Substitutions in a minibinder against a DUF7716 protein

The target is a DUF7716 domain-containing protein from Gammaproteobacteria, and the sequence used here may represent just one domain of it.

Target sequence: MKGVLKEIIDQIESLEWDHFLYVARGELTLDSPVAVIEDDGVSETFEGMPYFLSVQDVQSIAENLHAQINNPGPSLILEAIKHYHANDAFIQVQG

The starting binder is a helical miniprotein of 84 residues: MTVEERHKLAKLVKIKLIKMLRAPSEEEARKKAEEIVEFIKEAYKEYNNEELKEILRNSLEKAVKNYYGQVQGEIVEWILEEIN

In silico complex, binder last:
Amino acid sequence: MKGVLKEIIDQIESLEWDHFLYVARGELTLDSPVAVIEDDGVSETFEGMPYFLSVQDVQSIAENLHAQINNPGPSLILEAIKHYHANDAFIQVQG
Amino acid sequence: MTVEERHKLAKLVKIKLIKMLRAPSEEEARKKAEEIVEFIKEAYKEYNNEELKEILRNSLEKAVKNYYGQVQGEIVEWILEEIN
Repeated sequence: MKGVLKEIIDQIESLEWDHFLYVARGELTLDSPVAVIEDDGVSETFEGMPYFLSVQDVQSIAENLHAQINNPGPSLILEAIKHYHANDAFIQVQG
Repeated sequence: MTVEERHKLAKLVKIKLIKMLRAPSEEEARKKAEEIVEFIKEAYKEYNNEELKEILRNSLEKAVKNYYGQVQGEIVEWILEEIN
């Protein structure tokens, strides 16, 4: 499956949990190119895009964010994903 | 070790974990779990990196939570104890 991050975020719950996300290098936005593929661990990149996170990770991130915020928008979900990737921890949106 | 390198290793552990969770029997799952422990211990020796340990532990803890009350969850708990 290929597309942009917004499309992946809009359908997080329908993605196969055992697939992996490969995302274009650079600043991540909702328009960043992404591929979601089944992977046996052989490739470090897919079509020039480095490995980013697993679908299982992204699904867990979204679940955590929905427990904190009622109906979070795609931009906030993307921020939560970026936070997790950089910090190995779920974002906290309440003070 | 870079953020990219840590996530690549975490991906390899997740692939092995997925294969373990899908094993056709408890016996095969436990054999694969032993391989995961060996792989993680070798990675710890090679890198000795706290962020790597945290990423790998987080991945395994998610599996324990997702398989709570099942044999697969018990096996992942055993992995966590072994790699302490």

The site on the target mixes aromatic and acidic side chains. Phe20, Tyr22 and Tyr51 sit on strands, Tyr84 and His85 on a helix, and Trp17, Asp18, Asp39, Asp40, Glu44 and Asp88 in loops. The binder meets this surface with helices 1 and 3. All structures and binding changes described here come from computational prediction, and none is measured. Each mutant is made from, and compared with, the best design so far, called the parent.

1. The first mutant combines arginine 6 to asparagine, lysine 11 to methionine and isoleucine 15 to asparagine, and its predicted affinity is lower than the parent's. In the parent, Lys11 pairs with target Asp39 and hydrogen bonds to target Tyr22, while Ile15 rests on target Phe20. The mutant cannot be placed reliably, and the three effects cannot be separated.

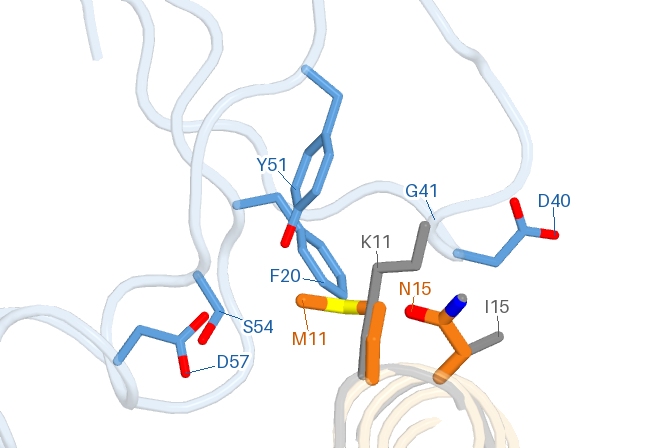
Lysine 11 to methionine and isoleucine 15 to asparagine near target Phe20, Asp40 and Tyr51, with the old binder laid onto the new pose, old side chains gray, new ones orange and target residues blue. Each close-up shows one of several predicted models, with close polar atoms joined by dashes; the text follows the consensus of the predictions, so the two can differ.

2. Relative to the parent, valine 3 to tyrosine is predicted to bind worse. The valine, early in helix 1, only grazes target His85. There may be too little room for a ring, but the mutant has no dependable pose to confirm that.

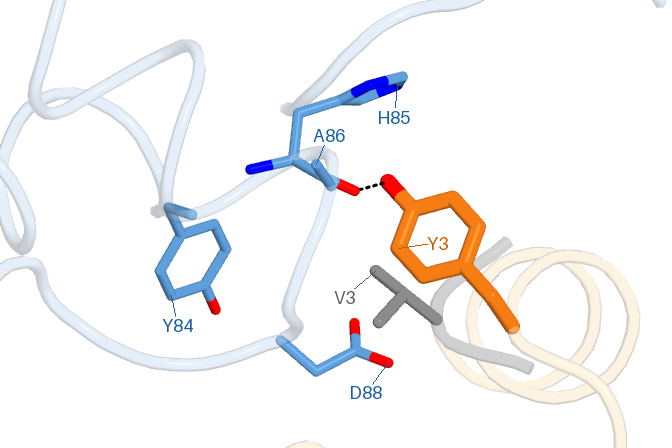
Valine 3 to tyrosine near target His85, Ala86 and Asp88, with the old binder overlaid on the new pose.

3. Asparagine 66 to arginine is expected to favor complex formation. The asparagine on helix 3 hardly reaches target Gln56, whereas arginine lies against target Trp17, plausibly because its flat, cationic end suits an indole ring. Binder Lys62 gives up its bonds to target Asp57 and Tyr84, but the mutant still becomes the parent.

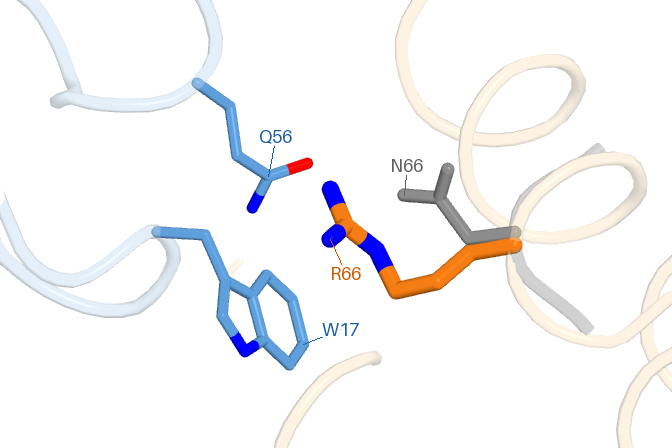
Asparagine 66 to arginine beside target Trp17 and Gln56, with the old binder overlaid on the new pose.

4. From what the model says, glutamate 51 to aspartate likely has little effect on binding. The glutamate touches target Asp88, and the aspartate leaves a negative charge close to it, so probably neither acid is a useful partner. The parent stays.

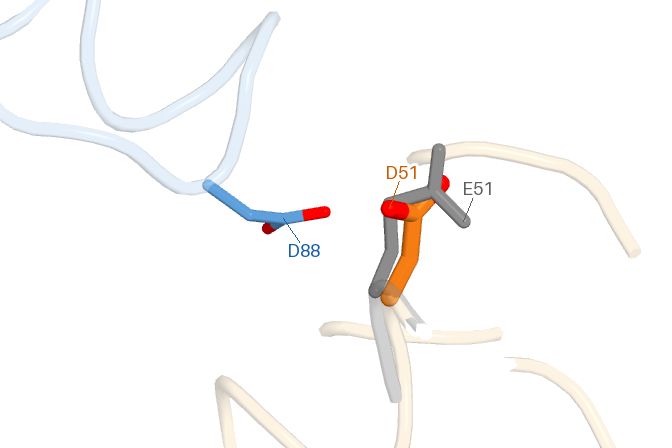
Glutamate 51 to aspartate next to target Asp88.

5. With isoleucine 15 to asparagine alone, predicted binding comes out far weaker than for the parent. The isoleucine fits against target Phe20, Asp39 and Asp40, and without it no convincing pose emerges. A small polar amide presumably makes a poor cover for the phenyl ring.

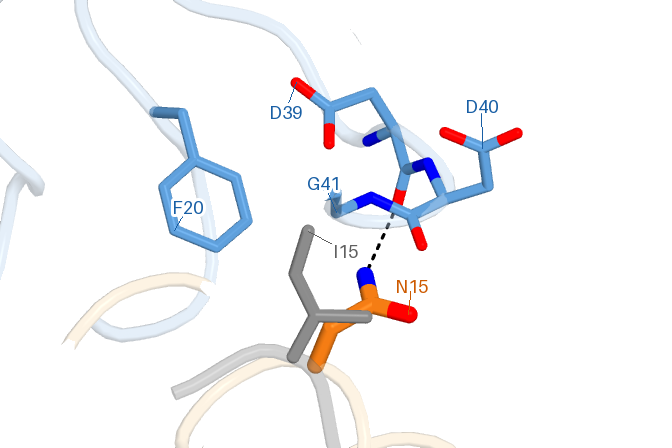
Isoleucine 15 to asparagine near target Phe20, Asp39 and Asp40.

6. The mutant carrying leucine 21 to arginine has lower computed affinity than the parent. Both side chains lean on target Trp17, so the charge brings no new partner. Binder His7 loses target Leu53 and binder Ile15 loses target Asp39, suggesting that helix 1 sits less snugly.

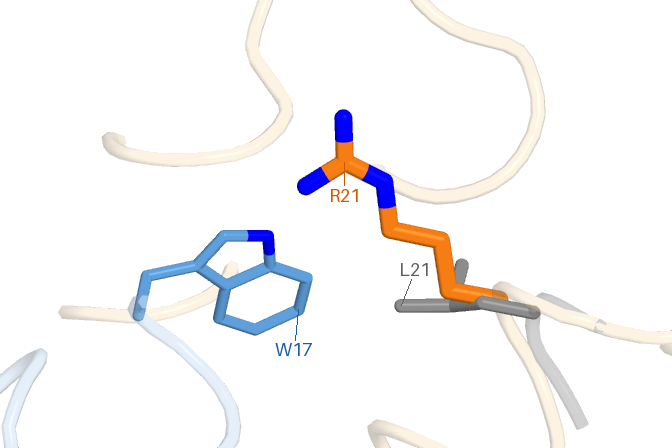
Leucine 21 to arginine beside target Trp17.

7. Relative to the parent, isoleucine 55 to lysine is predicted to bind far better. Isoleucine offers only hydrocarbon to target Asp88. Lysine keeps that contact, adds a salt bridge to the carboxylate and hydrogen bonds to target Tyr84. Nearby, binder Val3 shifts onto target Asn87 and Asp88. Matching the charge likely explains the gain, and Lys55 is carried forward.

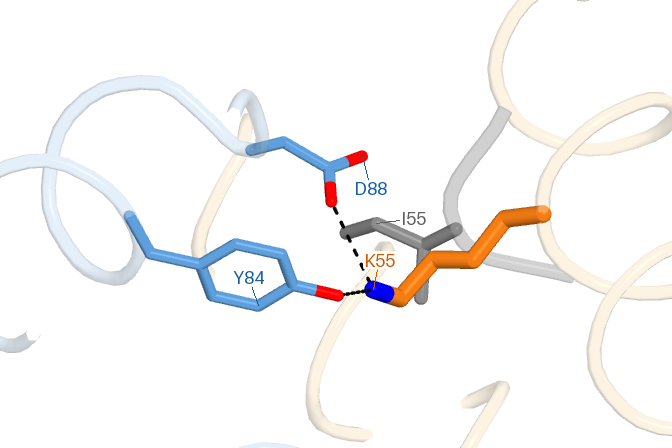
Isoleucine 55 to lysine with target Tyr84 and Asp88.

8. Together, lysine 11 to alanine, lysine 62 to methionine and arginine 66 to methionine are expected to strongly disfavor complex formation. Alanine cannot bond to target Tyr22 or Asp39, and the methionines let go of target Gln56, Ser60 and Trp17. The binder also changes pose. Stripping positive charge from a face that meets an acidic site is a plausible cause, though no one substitution can be blamed.

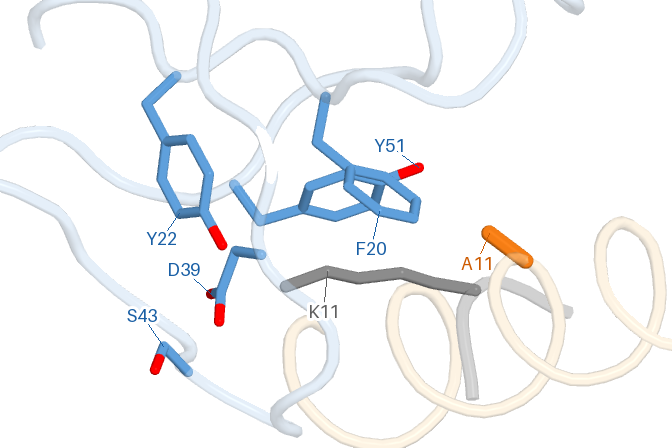
Lysine 11 to alanine among target Phe20, Tyr22, Asp39 and Tyr51.

9. According to the model, lysine 11 to arginine likely enhances binding a great deal. Arginine preserves the lysine's contacts with target Phe20, Tyr51, Tyr22 and Asp39 and makes a hydrogen bond to the target Ser43 backbone that this parent lacks. Binder Lys8 also pairs with target Glu44. The broad guanidinium probably serves several acceptors at once more easily than an amine does. This mutant becomes the parent.

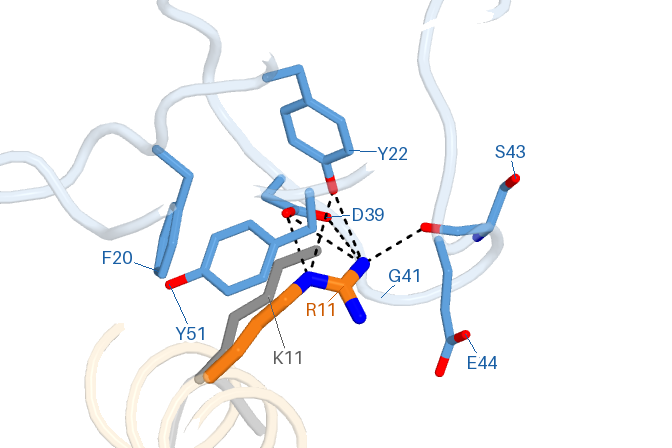
Lysine 11 to arginine among target Phe20, Tyr22, Asp39, Ser43 and Tyr51.

10. With histidine 7 to methionine, modelled binding comes out far weaker. Methionine still touches target Tyr84, His85 and Asp88, but it loses target Leu53 and cannot hydrogen bond to the His85 backbone. The bridge from binder Lys8 to target Glu44 also goes. Filling the space is apparently not enough here.

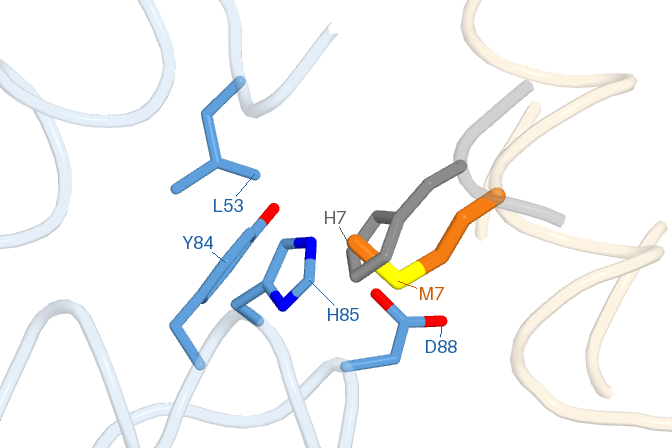
Histidine 7 to methionine near target Leu53, Tyr84, His85 and Asp88.

11. The mutant with arginine 11 to histidine has much lower predicted affinity than the parent. Histidine stays against target Phe20 and Tyr51 but makes none of the bonds to Tyr22, Asp39 or Ser43. Being shorter and mostly neutral, it seems to lack both the reach and the charge.

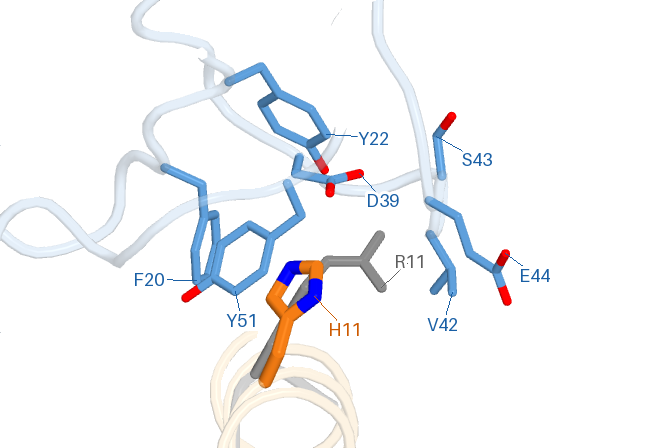
Arginine 11 to histidine among target Phe20, Tyr22, Asp39, Ser43 and Tyr51.

12. Relative to the parent, the combination of valine 3 to lysine, histidine 7 to tyrosine and arginine 66 to proline is predicted to bind far worse. The lysine and tyrosine both hydrogen bond to the target backbone around His85, but the proline abandons target Trp17 and may distort helix 3. Binder Ile18 loses that tryptophan too. Whichever substitution is responsible, the new hydrogen bonds do not compensate.

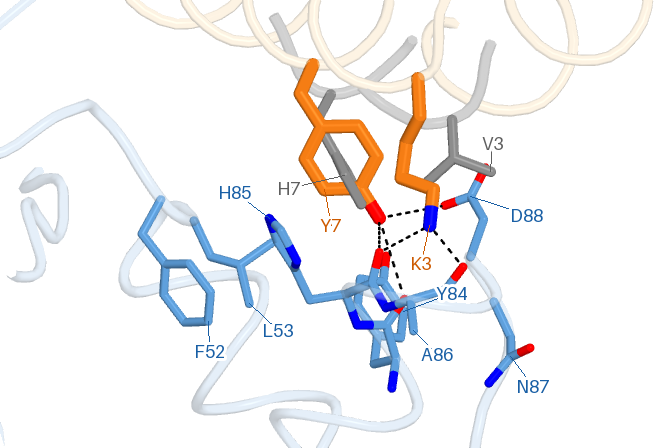
Histidine 7 to tyrosine and valine 3 to lysine near target Leu53, Tyr84, His85, Ala86 and Asp88.

13. Valine 3 to leucine is expected to disfavor complex formation sharply. Leucine keeps target Asp88 but trades Asn87 for Ala86. Binder His7 comes away from target Leu53 and Tyr84, and binder Arg6 from target Asp88, as though the longer side chain props up this end of helix 1.

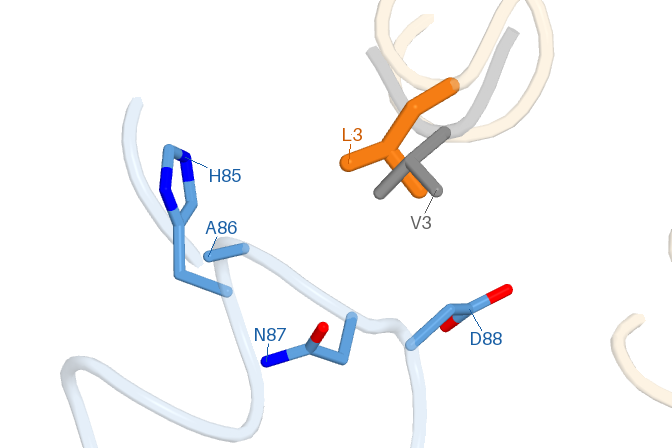
Valine 3 to leucine beside target Ala86, Asn87 and Asp88.

14. In the model, valine 3 to asparagine, isoleucine 15 to lysine and arginine 22 to lysine together diminish binding greatly. Polar groups replace the hydrocarbon that lay against target Asn87 and Phe20, and the partner of target Asp18 is altered. With no trustworthy pose, the contacts cannot tell us which matters most.

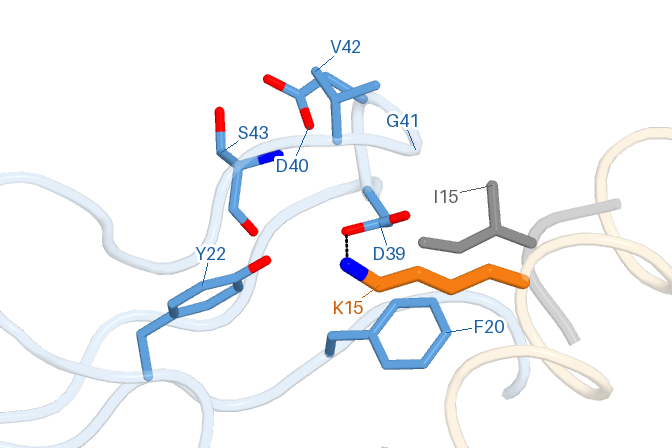
Isoleucine 15 to lysine near target Phe20, Tyr22, Asp39 and Asp40.

15. With lysine 55 to phenylalanine, computed binding comes out far weaker than for the parent. The ring touches target Asp88, but the salt bridge and the hydrogen bond to target Tyr84 are gone. As with the original isoleucine, a nonpolar group seems a poor match for this carboxylate.

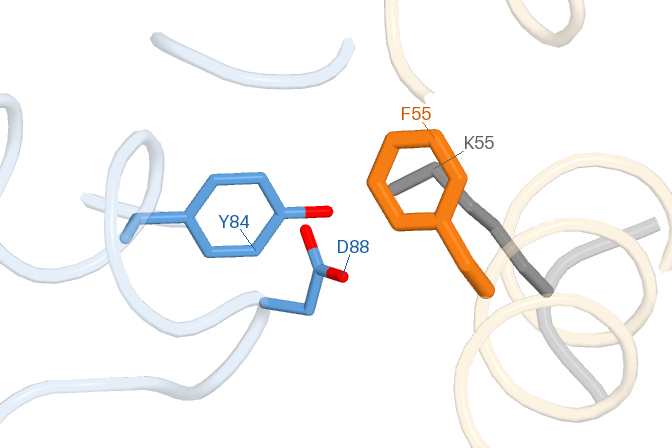
Lysine 55 to phenylalanine with target Tyr84 and Asp88.

16. This mutant carries valine 3 to lysine, lysine 14 to phenylalanine and isoleucine 15 to lysine, and its predicted affinity falls far below the parent's. The phenylalanine spreads across target Trp17, Asp18, Phe20, Ser54 and Gln56, and binder Lys15 pairs with target Asp39. However, binder His7 loses its snug fit against target Leu53, Tyr84 and Asp88. That resembles the effect of leucine at position 3, although the cause is not isolated here.

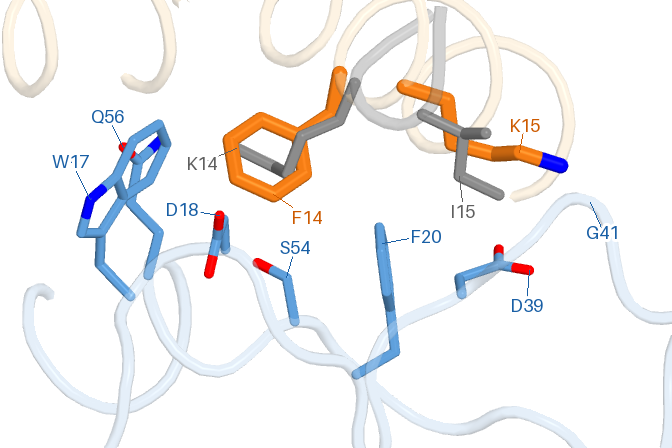
Lysine 14 to phenylalanine and isoleucine 15 to lysine near target Trp17, Phe20, Asp39 and Gln56.

17. Relative to the parent, tyrosine 67 to leucine is predicted to bind worse. The tyrosine only brushes target Trp17 and the leucine makes no lasting contact, so direct interactions explain little. Binder Ile18 slips off that tryptophan, which may point to an indirect effect.

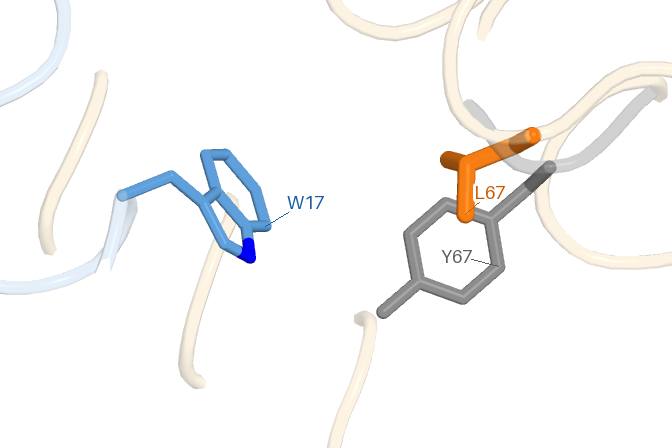
Tyrosine 67 to leucine near target Trp17.

18. Lysine 14 to leucine, asparagine 58 to phenylalanine and alanine 63 to valine are together expected to favor complex formation. The leucine keeps target Phe20 while giving up Ser54 and the hydrogen bond to Gln56. The other two positions previously made no consistent contact, but now the phenylalanine lies on target Ser60 and Phe90 and the valine meets target Trp17. Binder Lys62 also pairs with target Glu63. Broader hydrophobic contact may explain the gain, but the credit belongs to the set, and all three pass into the parent.

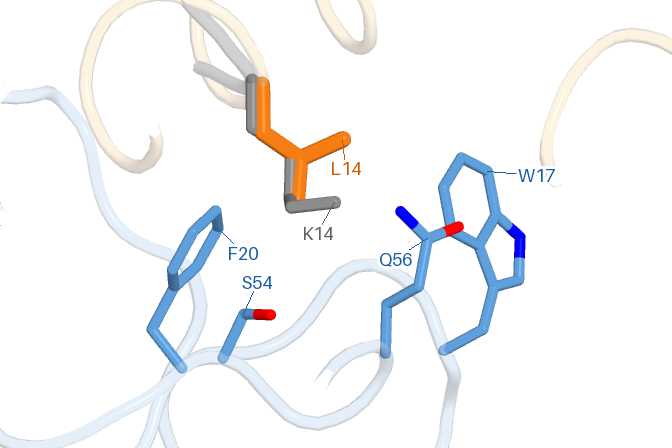
Lysine 14 to leucine among target Trp17, Phe20, Ser54 and Gln56.

19. From what the model says, histidine 7 to lysine likely diminishes binding. Lysine touches and hydrogen bonds to target His85, but lacks the histidine's contacts with target Leu53, Tyr84 and Asp88. As with methionine, a flexible chain seems unable to stand in for the compact polar ring. The parent stays.

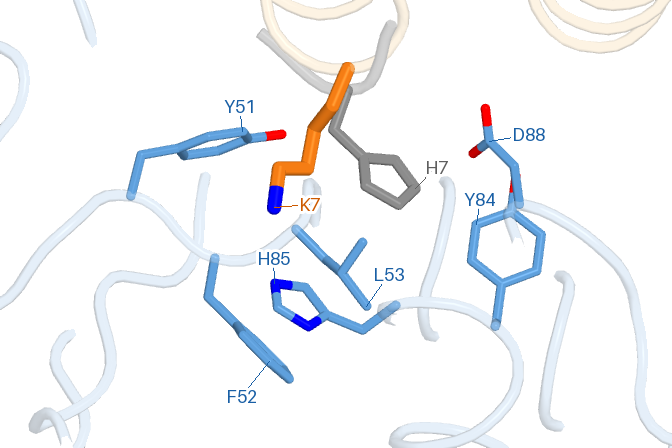
Histidine 7 to lysine near target Leu53, Tyr84, His85 and Asp88.

The best design overall is mutant 18, which has a confidently modelled interface and is predicted to bind far better than the start. It carries lysine 11 to arginine, lysine 14 to leucine, isoleucine 55 to lysine, asparagine 58 to phenylalanine, alanine 63 to valine and asparagine 66 to arginine.

Final sequence: MTVEERHKLARLVLIKLIKMLRAPSEEEARKKAEEIVEFIKEAYKEYNNEELKEKLRFSLEKVVKRYYGQVQGEIVEWILEEIN

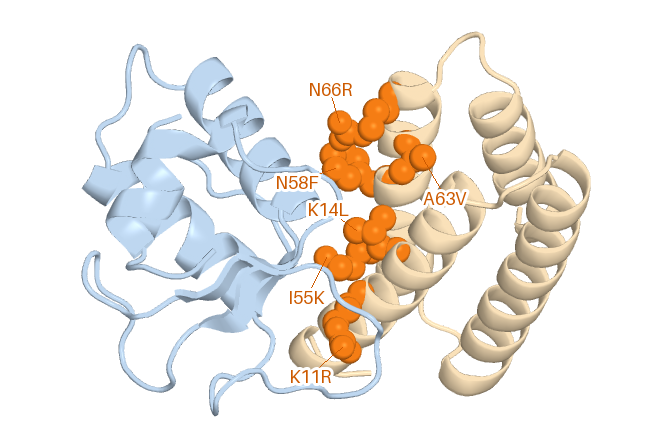
The whole final complex, with the target pale blue, the binder pale orange and the side chains that differ from the start as orange spheres.

Against this target, the predictions favor long, positive side chains placed where they can make both a salt bridge and hydrogen bonds. The clearest cases are binder Arg11, which engages target Asp39, Tyr22 and the Ser43 backbone, and binder Lys55, which engages target Asp88 and Tyr84. At the beginning of helix 1 they favor a close fit, with a small valine at position 3 and a histidine at position 7 bonded to the target His85 backbone.

They also favor covering the target's aromatic rings. Binder Ile15, flanked by Leu14 and Ile18, covers target Phe20, while binder Arg66, Leu21 and Val63 gather around target Trp17, with binder Tyr67 best retained. Binder Phe58 reaches target Phe90, though it, Leu14 and Val63 are supported only as a group. The predictions argue against larger side chains at binder position 3, flexible ones at 7, short or neutral ones at 11, polar ones at 15 and nonpolar ones at 55. Acidic as the site is, they do not reward positive charge everywhere, as lysine at 7 and arginine at 21 show.